Side-chain replacements in a nanobody against a DUF1844 protein

The target was a bacterial DUF1844 domain-containing protein: MEKEEQGQALDVFEHAAQSLDVWAAIAWSKLGLSPDIMDGTIGMDLAQAKAAIDIAAAFAGVLETHLDADDRRRVQGLVRDLRINFVQKSTEGT

The starting nanobody, numbered sequentially along its chain, was: QVQLVETGGGLVQAGGSLRLSCATSGFIFNLQALGWYRQAPGKERELVASIYVNGNTKYADSVKGRFTISRDNAKNTISLEMNSLKPDDTAVYYCNILFFNVLHRDNWGQGTQVTVSS

The predicted pose of the binder on its target:
């Protein structure tokens, strides 16, 4: 039986993946589609949503060659879904 | 690697109390909203309590006034204090990050069984 090893140095891509999840959660909340991670309120701020989506997409780009095929597909789908919802929310306000 | 380890469950009589604990690692705890979920046999997993980064909390109507969620940013843990337990609270209890984790879909821990006898 192998023992679980203690502590390892920071892995940039593991942290980038976790950061992607956080930026996606922020993007969903700024689209008005989920509670804010800070305080749980629901509101929409499209300028903030766009910025969060662009950041998430940048993280996705860095991760692309470091993810397996299933994870890559999920991340690509996430960014696509965020962009679709951004466009929808933007046109509803006009 | 994200890890979530639930402890503190057990068998308790109706009206009793339990305190659940969730040890977390492998993610940036201070930037996450977290929650306690439960799943009774044959039912879907449901969110019962949530805690946001600023400390704000929300509760399902079925547990409001009886359950208290808290977080300890220094220890990277969340807790659920459960009072006035009812047989309907019988379930496996899980902690997790509130928002969808695209890359960490298998985060769920083993959970901790809470059984409330009448």
């Amino acid at each position: 039986m192998e023992k679980e090893e203690q502590g390892q140095a920071l892995d940039v891509f593991e942290h980038a993946a976790q950061s992607l999840d956080v930026w996606a959660a922020i993007a969903w909340s700024k689209l008005g589609l989920s509670p804010d991670i800070m305080d749980g309120t629901i509101g929409m701020d499209l300028a903030q949503a766009k910025a969060a989506i662009d950041i998430a997409a940048a993280f996705a780009g860095v991760l692309e060659t470091h993810l397996d095929a299933d994870d890559r597909r999920r991340v690509q789908g996430l960014v696509r879904d965020l962009r679709i919802n951004f466009v929808q929310k933007s046109t509803e306000g006009t | 690697q994200v890890q979530l380890v639930e402890t503190g469950g057990g068998l308790v009589q109706a009206g009793g109390s339990l305190r659940l604990s969730c040890a977390t690692s492998g993610f940036i705890f201070n930037l996450q909203a977290l929650g306690w979920y439960r799943q009774a046999p044959g039912k879907e997993r449901e969110l019962v309590a949530s805690i946001y980064v600023n400390g704000n909390t929300k509760y399902a109507d079925s547990v409001k006034g009886r359950f208290t969620i808290s977080r300890d940013n220094a220890k990277n843990t969340i807790s659920l204090e459960m009072n006035s337990l009812k047989p309907d609270d019988t379930a496996v209890y899980y902690c997790n990050i509130l928002f969808f984790n695209v890359l960490h879909r298998d985060n769920w821990g083993q959970g901790t069984q809470v059984t409330v006898s009448s």

All structures and effects on binding were computed rather than measured.

The first variant changed binder valine 53, in CDR2, to tryptophan. The valine lay against target Ile37 and Met38, with backbone hydrogen bonds to both. The variant showed poorer predicted binding, so the starting design remained the parent. Trp53 held on to Met38 but lost Ile37, and binder Phe99 and Val102 lost target Pro35 and Val75, respectively. The indole was probably too bulky to sit beside this target loop.

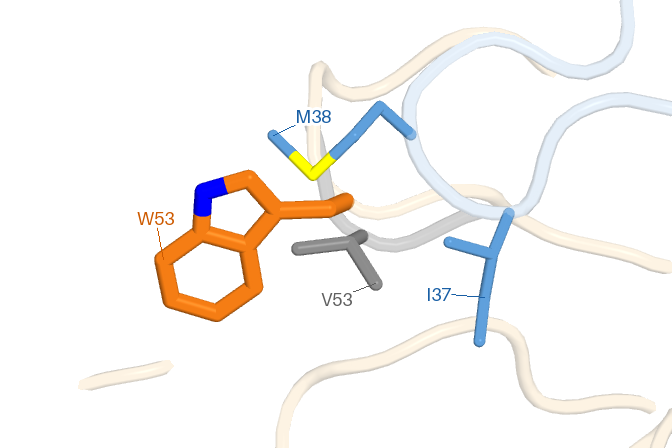
Valine 53 to tryptophan near Ile37 and Met38, with the old side chain gray, the new one orange and target residues blue. Only one of the repeated predictions is pictured each time, with dashes for its possible hydrogen bonds; the text follows the consensus of the predictions, so the two can differ.

Next, valine 53 to phenylalanine was paired with asparagine 56 to lysine. Binder Asn56 had touched target Asp39 and hydrogen-bonded to its backbone. The pair greatly impaired predicted binding and was dropped. No reliable pose emerged, so crowding by the ring and loss of the hydrogen bond remained only possible causes.

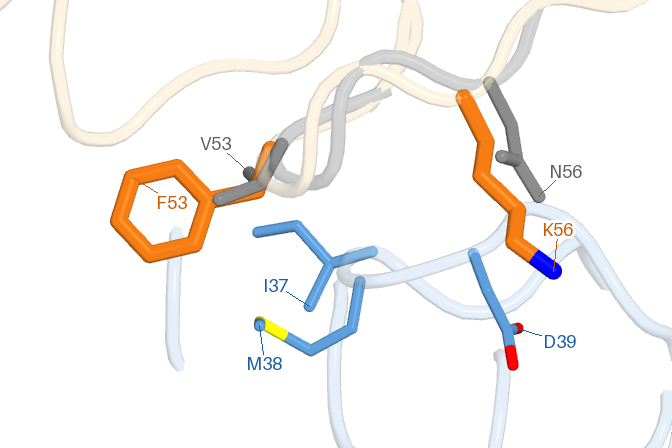
Valine 53 to phenylalanine and asparagine 56 to lysine, with target Ile37, Met38 and Asp39.

In CDR3, phenylalanine 99 to histidine replaced a ring that rested on target Ala25, Pro35 and Ile37. In silico, affinity hardly changed, and the parent was kept. The smaller, more polar His99 retained only Ala25. The contacts did not explain why this cost so little.

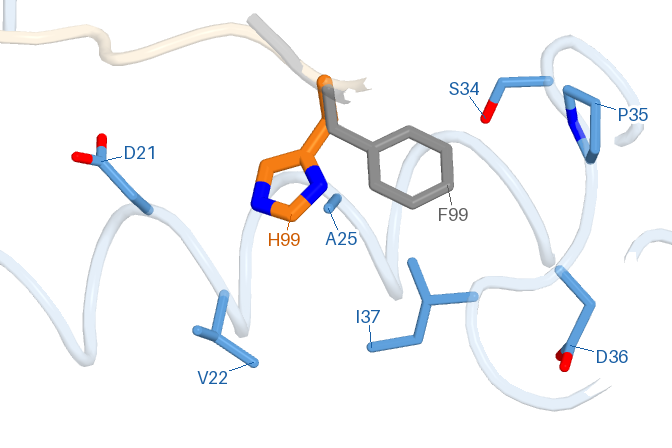
Phenylalanine 99 to histidine, with target residues including Ala25, Pro35 and Ile37.

Valine 53 to tyrosine came with asparagine 54 to tryptophan. Binder Asn54 had touched target Met38 and Asp39, sharing a backbone hydrogen bond with Met38. As a result of the replacements, much predicted affinity was lost, and neither was kept. The complex could not be modelled with confidence. Adjacent large rings may have obstructed the close approach that backbone pairing requires.

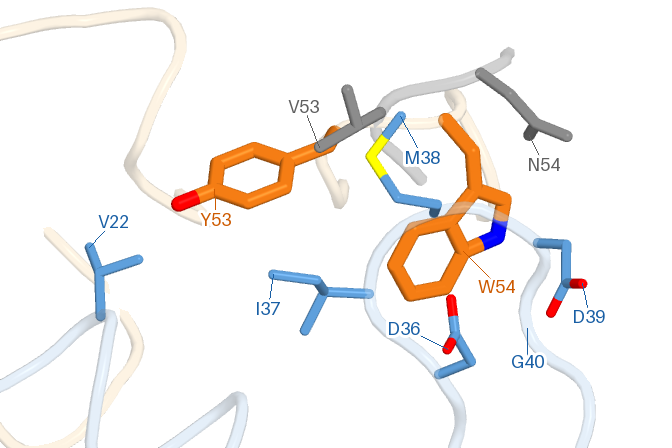
Valine 53 to tyrosine and asparagine 54 to tryptophan, with target Val22 and Asp36 through Gly40.

Phenylalanine 27 to valine, in CDR1, was combined with arginine 105 to glutamate, in CDR3. The phenylalanine grazed target Gln18, while the arginine lay against the likewise positive target Arg74. The variant showed essentially unchanged predicted binding and was set aside. Val27 and Glu105 only brushed those same partners, so reversing the charge yielded no salt bridge. Binder Ile28 gained target Gln18, while binder Val102 lost target Val75.

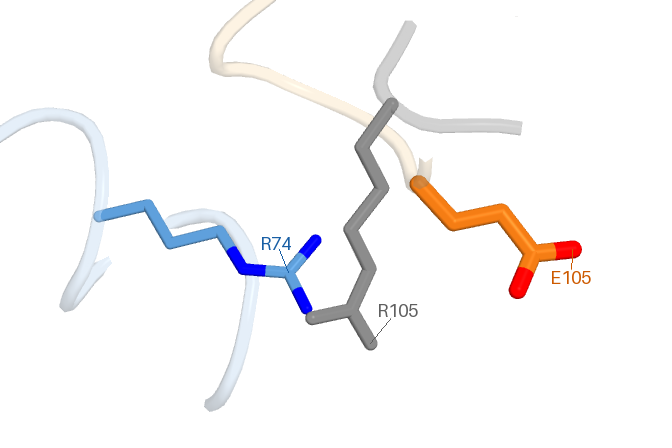
Arginine 105 to glutamate, with target Arg74.

Phenylalanine 27 to tryptophan was tried with leucine 31 to tyrosine, also in CDR1. The leucine had only skimmed target Val22 and Ile37. The pair scarcely moved predicted binding, and the parent stood. Trp27 hydrogen-bonded to target His15 and Gln18, and Tyr31 settled on target Val22. However, binder Gly26 lost its hydrogen bond to Gln18 and binder Ile28 left His15, so gains and losses may have cancelled.

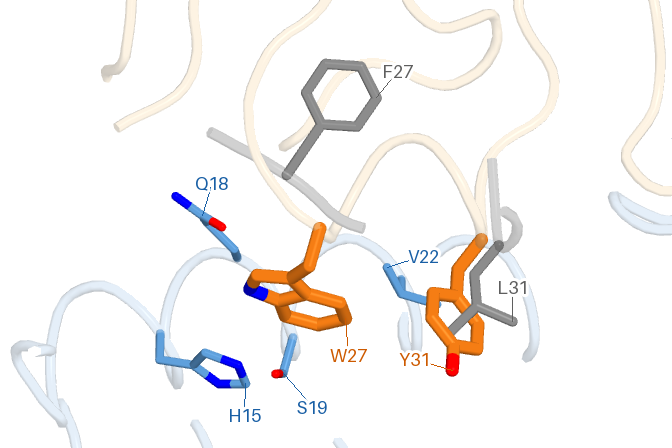
Phenylalanine 27 to tryptophan and leucine 31 to tyrosine near target His15, Gln18, Ser19 and Val22, with the old binder overlaid on the new pose.

Alanine 33 to glycine, in CDR1, accompanied tyrosine 52 to serine, in CDR2. The alanine just reached target Ile37, whereas the tyrosine covered target Pro35, Ile37, Asp39 and Gly40. In silico, affinity fell sharply, and the variant was discarded. It had no dependable pose, but removing the broad ring plausibly took away much of the support for the target loop.

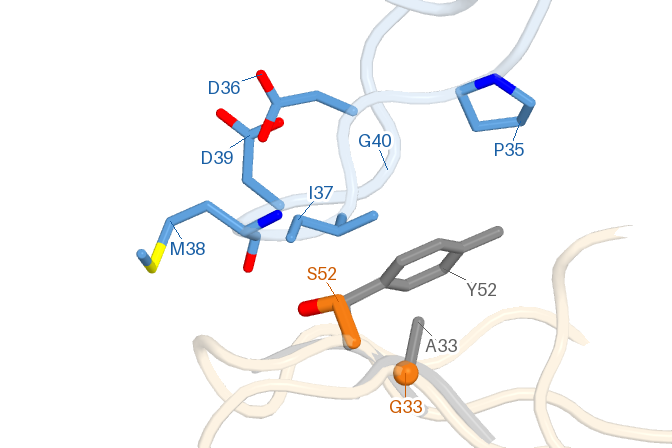
Alanine 33 to glycine and tyrosine 52 to serine, overlaid on the parent's pose, with target Pro35 through Gly40.

Asparagine 101 to serine changed a CDR3 residue in marginal contact with target Asp21. With this replacement, predicted affinity was gained, and the variant became the parent. Ser101 hydrogen-bonded to Asp21, binder Ile28 gained target Gln18 and Val22, and binder Leu31 also closed onto Val22. The short hydroxyl side chain probably met the carboxylate at a better distance, letting CDR1 settle against the same helix.

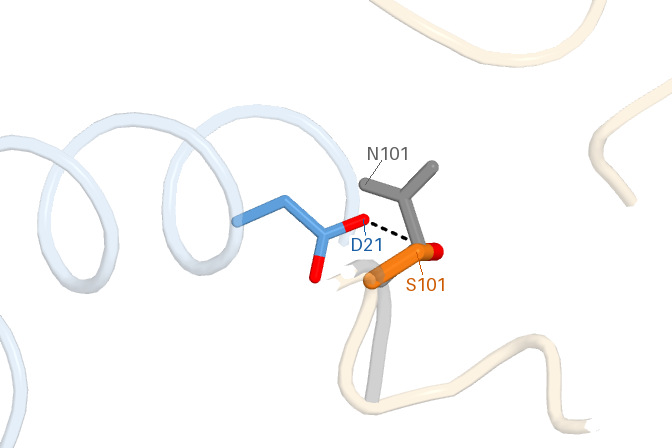
Asparagine 101 to serine, with target Asp21.

Lysine 58 to serine, in CDR2, was then joined by phenylalanine 99 to methionine. The lysine touched target Gly40 and hydrogen-bonded to its backbone, and the phenylalanine spanned target Ala25, Ser34, Pro35 and Ile37. The variant showed poorer predicted binding and was not kept. Ser58 had no stable partner, and Met99 left the loop to lie on target Asp21, Val22 and Ala25. The recently gained CDR1 contacts also vanished. Either replacement could have loosened the hold on the loop.

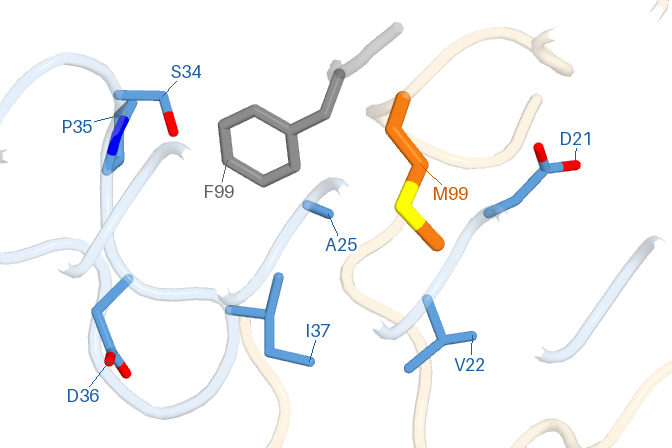
Phenylalanine 99 to methionine, with target Asp21, Val22, Ala25 and Ser34 through Ile37.

Asparagine 54 to phenylalanine altered the binder residue lying against target Met38 and Asp39. This single replacement impaired predicted binding, leaving the parent in place. Phe54 kept the backbone bond to Met38 but lost Asp39, and binder Asn56 lost its hydrogen bond there too. Binder Ile28 and Leu31 came off target Val22. A small polar residue seemed to suit the acidic loop better than a hydrophobic ring.

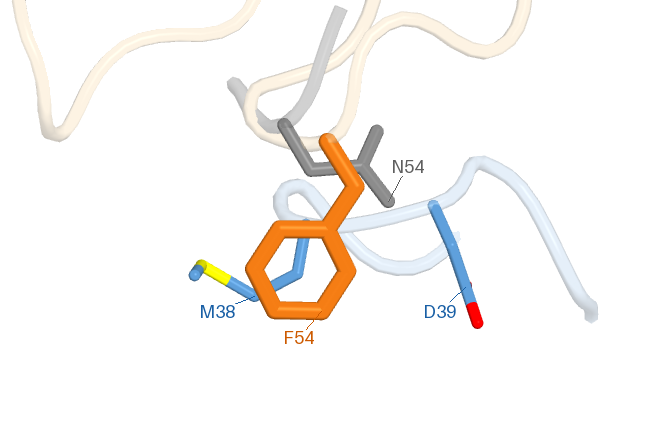
Asparagine 54 to phenylalanine, with target Met38 and Asp39.

Alanine 33 to threonine and asparagine 56 to glycine changed the residues that respectively grazed target Ile37 and hydrogen-bonded to target Asp39. In silico, affinity dropped steeply, and both were discarded. Thr33 hydrogen-bonded to the Ile37 backbone, but Gly56 made no lasting contact, and CDR1 lost packing on target Gln18 and Val22. The new bond apparently could not offset the losses, though neither replacement could be blamed alone.

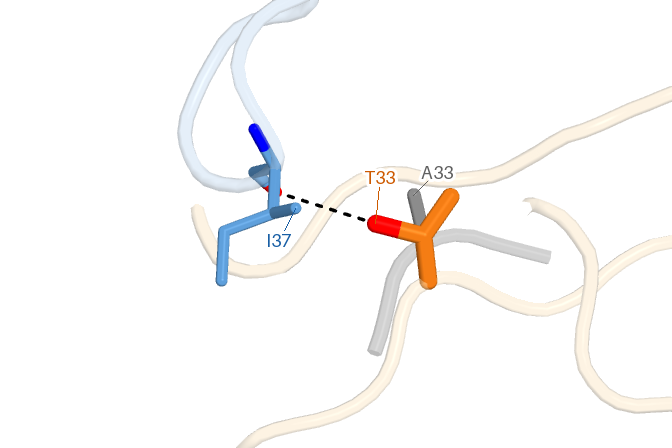
Alanine 33 to threonine, with target Ile37.

Alanine 33 to proline, again beside target Ile37, was paired with histidine 104 to arginine, at a CDR3 position without a regular target partner. As a result, predicted affinity was gained, and both passed into the parent. Pro33 packed against Ile37, while Arg104 still had no consistent contact. Proline's nonpolar ring may have filled a gap left by alanine, although the arginine's charge could also have helped near this acidic target.

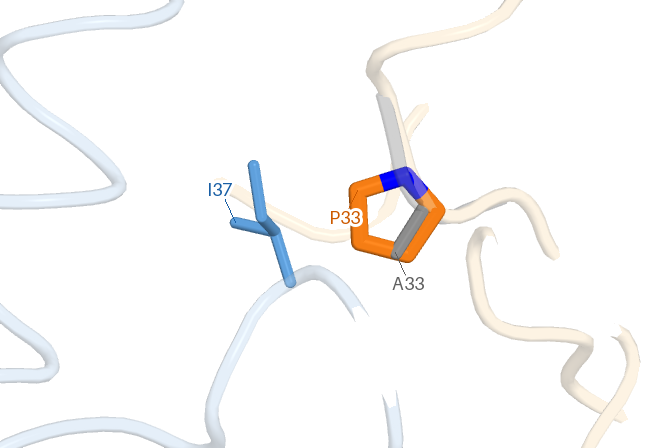
Alanine 33 to proline, with target Ile37.

Phenylalanine 100 to valine came with arginine 105 to proline. The phenylalanine had no persistent target contact, and the arginine still sat against target Arg74. The variant showed better predicted binding and became the parent. Val100 stayed unengaged and Pro105 only brushed Arg74, but binder Arg104 now formed a salt bridge with target Asp71. Relief of charge repulsion may have helped. Since the earlier variant with glutamate at 105 brought no gain, reshaping of CDR3 by either replacement probably mattered too.

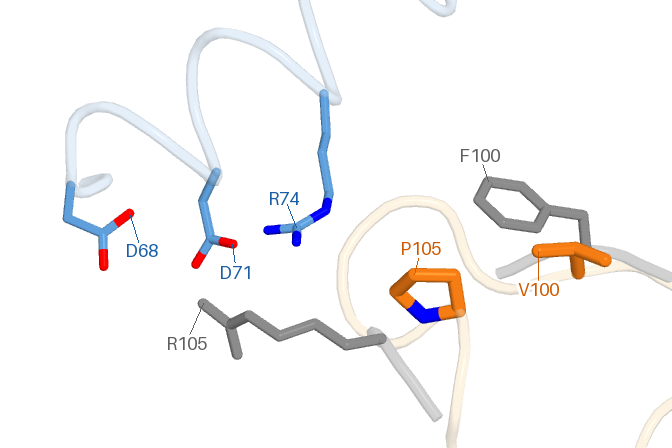
Phenylalanine 100 to valine and arginine 105 to proline, with target Asp68, Asp71 and Arg74.

Tyrosine 52 to asparagine, made alone, replaced the ring spanning target Pro35, Ile37, Asp39 and Gly40. It severely impaired predicted binding and was rejected. Asn52 touched target Met38 and Asp39 and hydrogen-bonded to the Asp39 backbone, but gave up the ring's other partners. Binder Val53 also lost its backbone bond to Met38. Broad coverage of the loop appeared to matter more than an added polar bond.

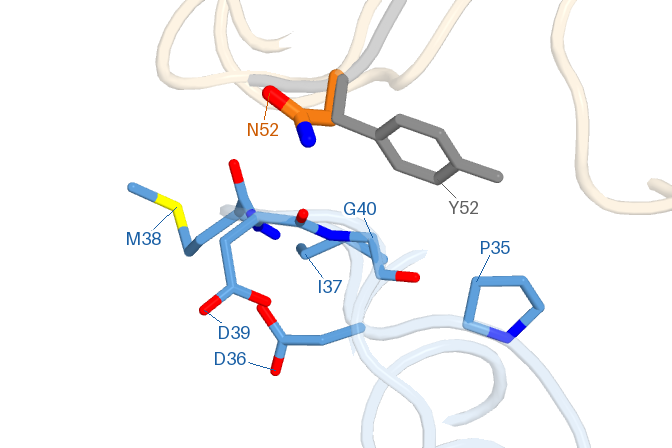
Tyrosine 52 to asparagine, with target Pro35 through Gly40.

Valine 53 to isoleucine, against target Ile37 and Met38, was combined with proline 105 to arginine, at the edge of target Arg74. In silico, affinity was far lower, so the parent stayed. Ile53 preserved the valine's contacts. Arg105 formed a salt bridge with target Asp71 but returned positive charge to the side of Arg74, and binder Ile28 lost target Gln18, Ser19 and Val22. Repulsion, a less rigid CDR3 or extra bulk at 53 might each have contributed.

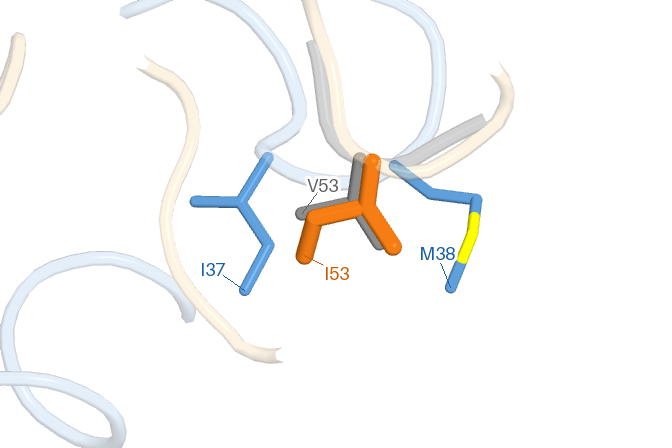
Valine 53 to isoleucine, with target Ile37 and Met38.

Tyrosine 52 to alanine and arginine 104 to phenylalanine changed the ring on the target loop and the partner of target Asp71. Predicted affinity was lost as a result, and neither was carried forward. Ala52 reached only target Asp39, Phe104 found no stable partner, and neighbouring CDR2 contacts thinned. Lost packing and the missing salt bridge were both likely causes, but the contacts did not explain why the fall was milder than with asparagine at 52.

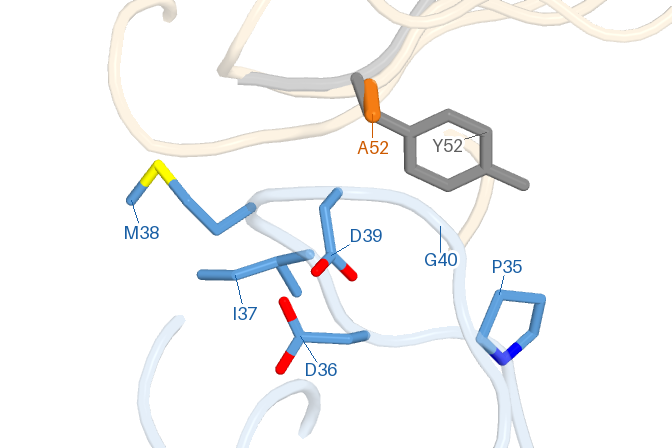
Tyrosine 52 to alanine, with target Pro35 through Gly40.

Tyrosine 52 to phenylalanine was paired with phenylalanine 99 to leucine. Both original rings touched target Pro35 and Ile37. The variant showed much poorer predicted binding and was dropped. Phe52 kept the tyrosine's packing, whereas Leu99 left the loop and lay on target Val22 and Ala25. Binder Ile28 lost much of its helix contact, although binder Arg104 gained a salt bridge with target Glu14. This pointed toward position 99, but the missing tyrosine hydroxyl could not be ruled out.

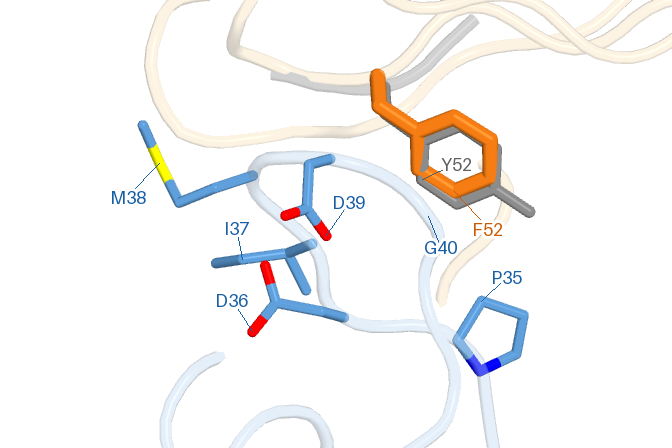
Tyrosine 52 to phenylalanine, with target Pro35 through Gly40.

The best design carried alanine 33 to proline, phenylalanine 100 to valine, asparagine 101 to serine, histidine 104 to arginine and arginine 105 to proline. It had a confidently modelled interface and far better predicted binding than the start. Its sequence was: QVQLVETGGGLVQAGGSLRLSCATSGFIFNLQPLGWYRQAPGKERELVASIYVNGNTKYADSVKGRFTISRDNAKNTISLEMNSLKPDDTAVYYCNILFVSVLRPDNWGQGTQVTVSS

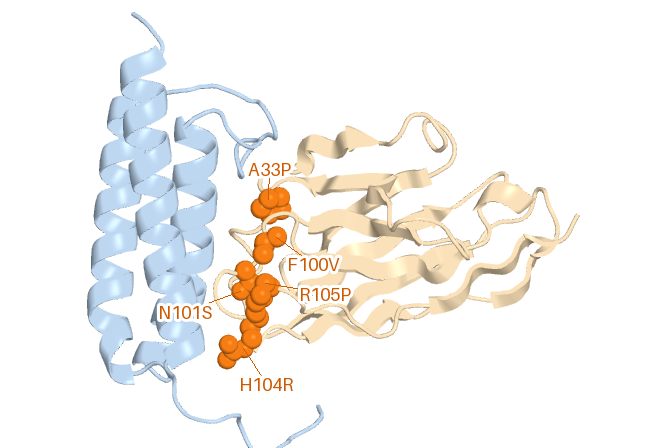
The final complex, with the target pale blue, the binder pale orange and side chains that differ from the start as orange spheres.

The predictions favored a binder that closely held the target loop from Ser34 to Gly40. That meant tyrosine at binder position 52, compact Val53 and Asn54 for backbone pairing, and polar Asn56 and Lys58 for hydrogen bonds to the target backbone. Pro33 added nonpolar contact, and an aromatic ring appeared preferable at 99, where histidine was tolerated.

On the target helices, they favored a small hydrogen-bond donor at binder position 101 facing target Asp21, and hydrophobic binder Ile28 and Leu31 on target Val22. Binder Val102 and Leu103 covered the patch around target Val75. Binder Arg104 reached target Asp71 once Val100 and Pro105 were present.

They disfavored large rings at binder positions 53 and 54 and small residues at 52. On evidence from paired replacements only, they also disfavored shortening 56 or 58, aliphatic side chains at 99, and arginine at 105 beside target Arg74. New hydrogen bonds or salt bridges did not improve predicted binding when established packing was lost along the way.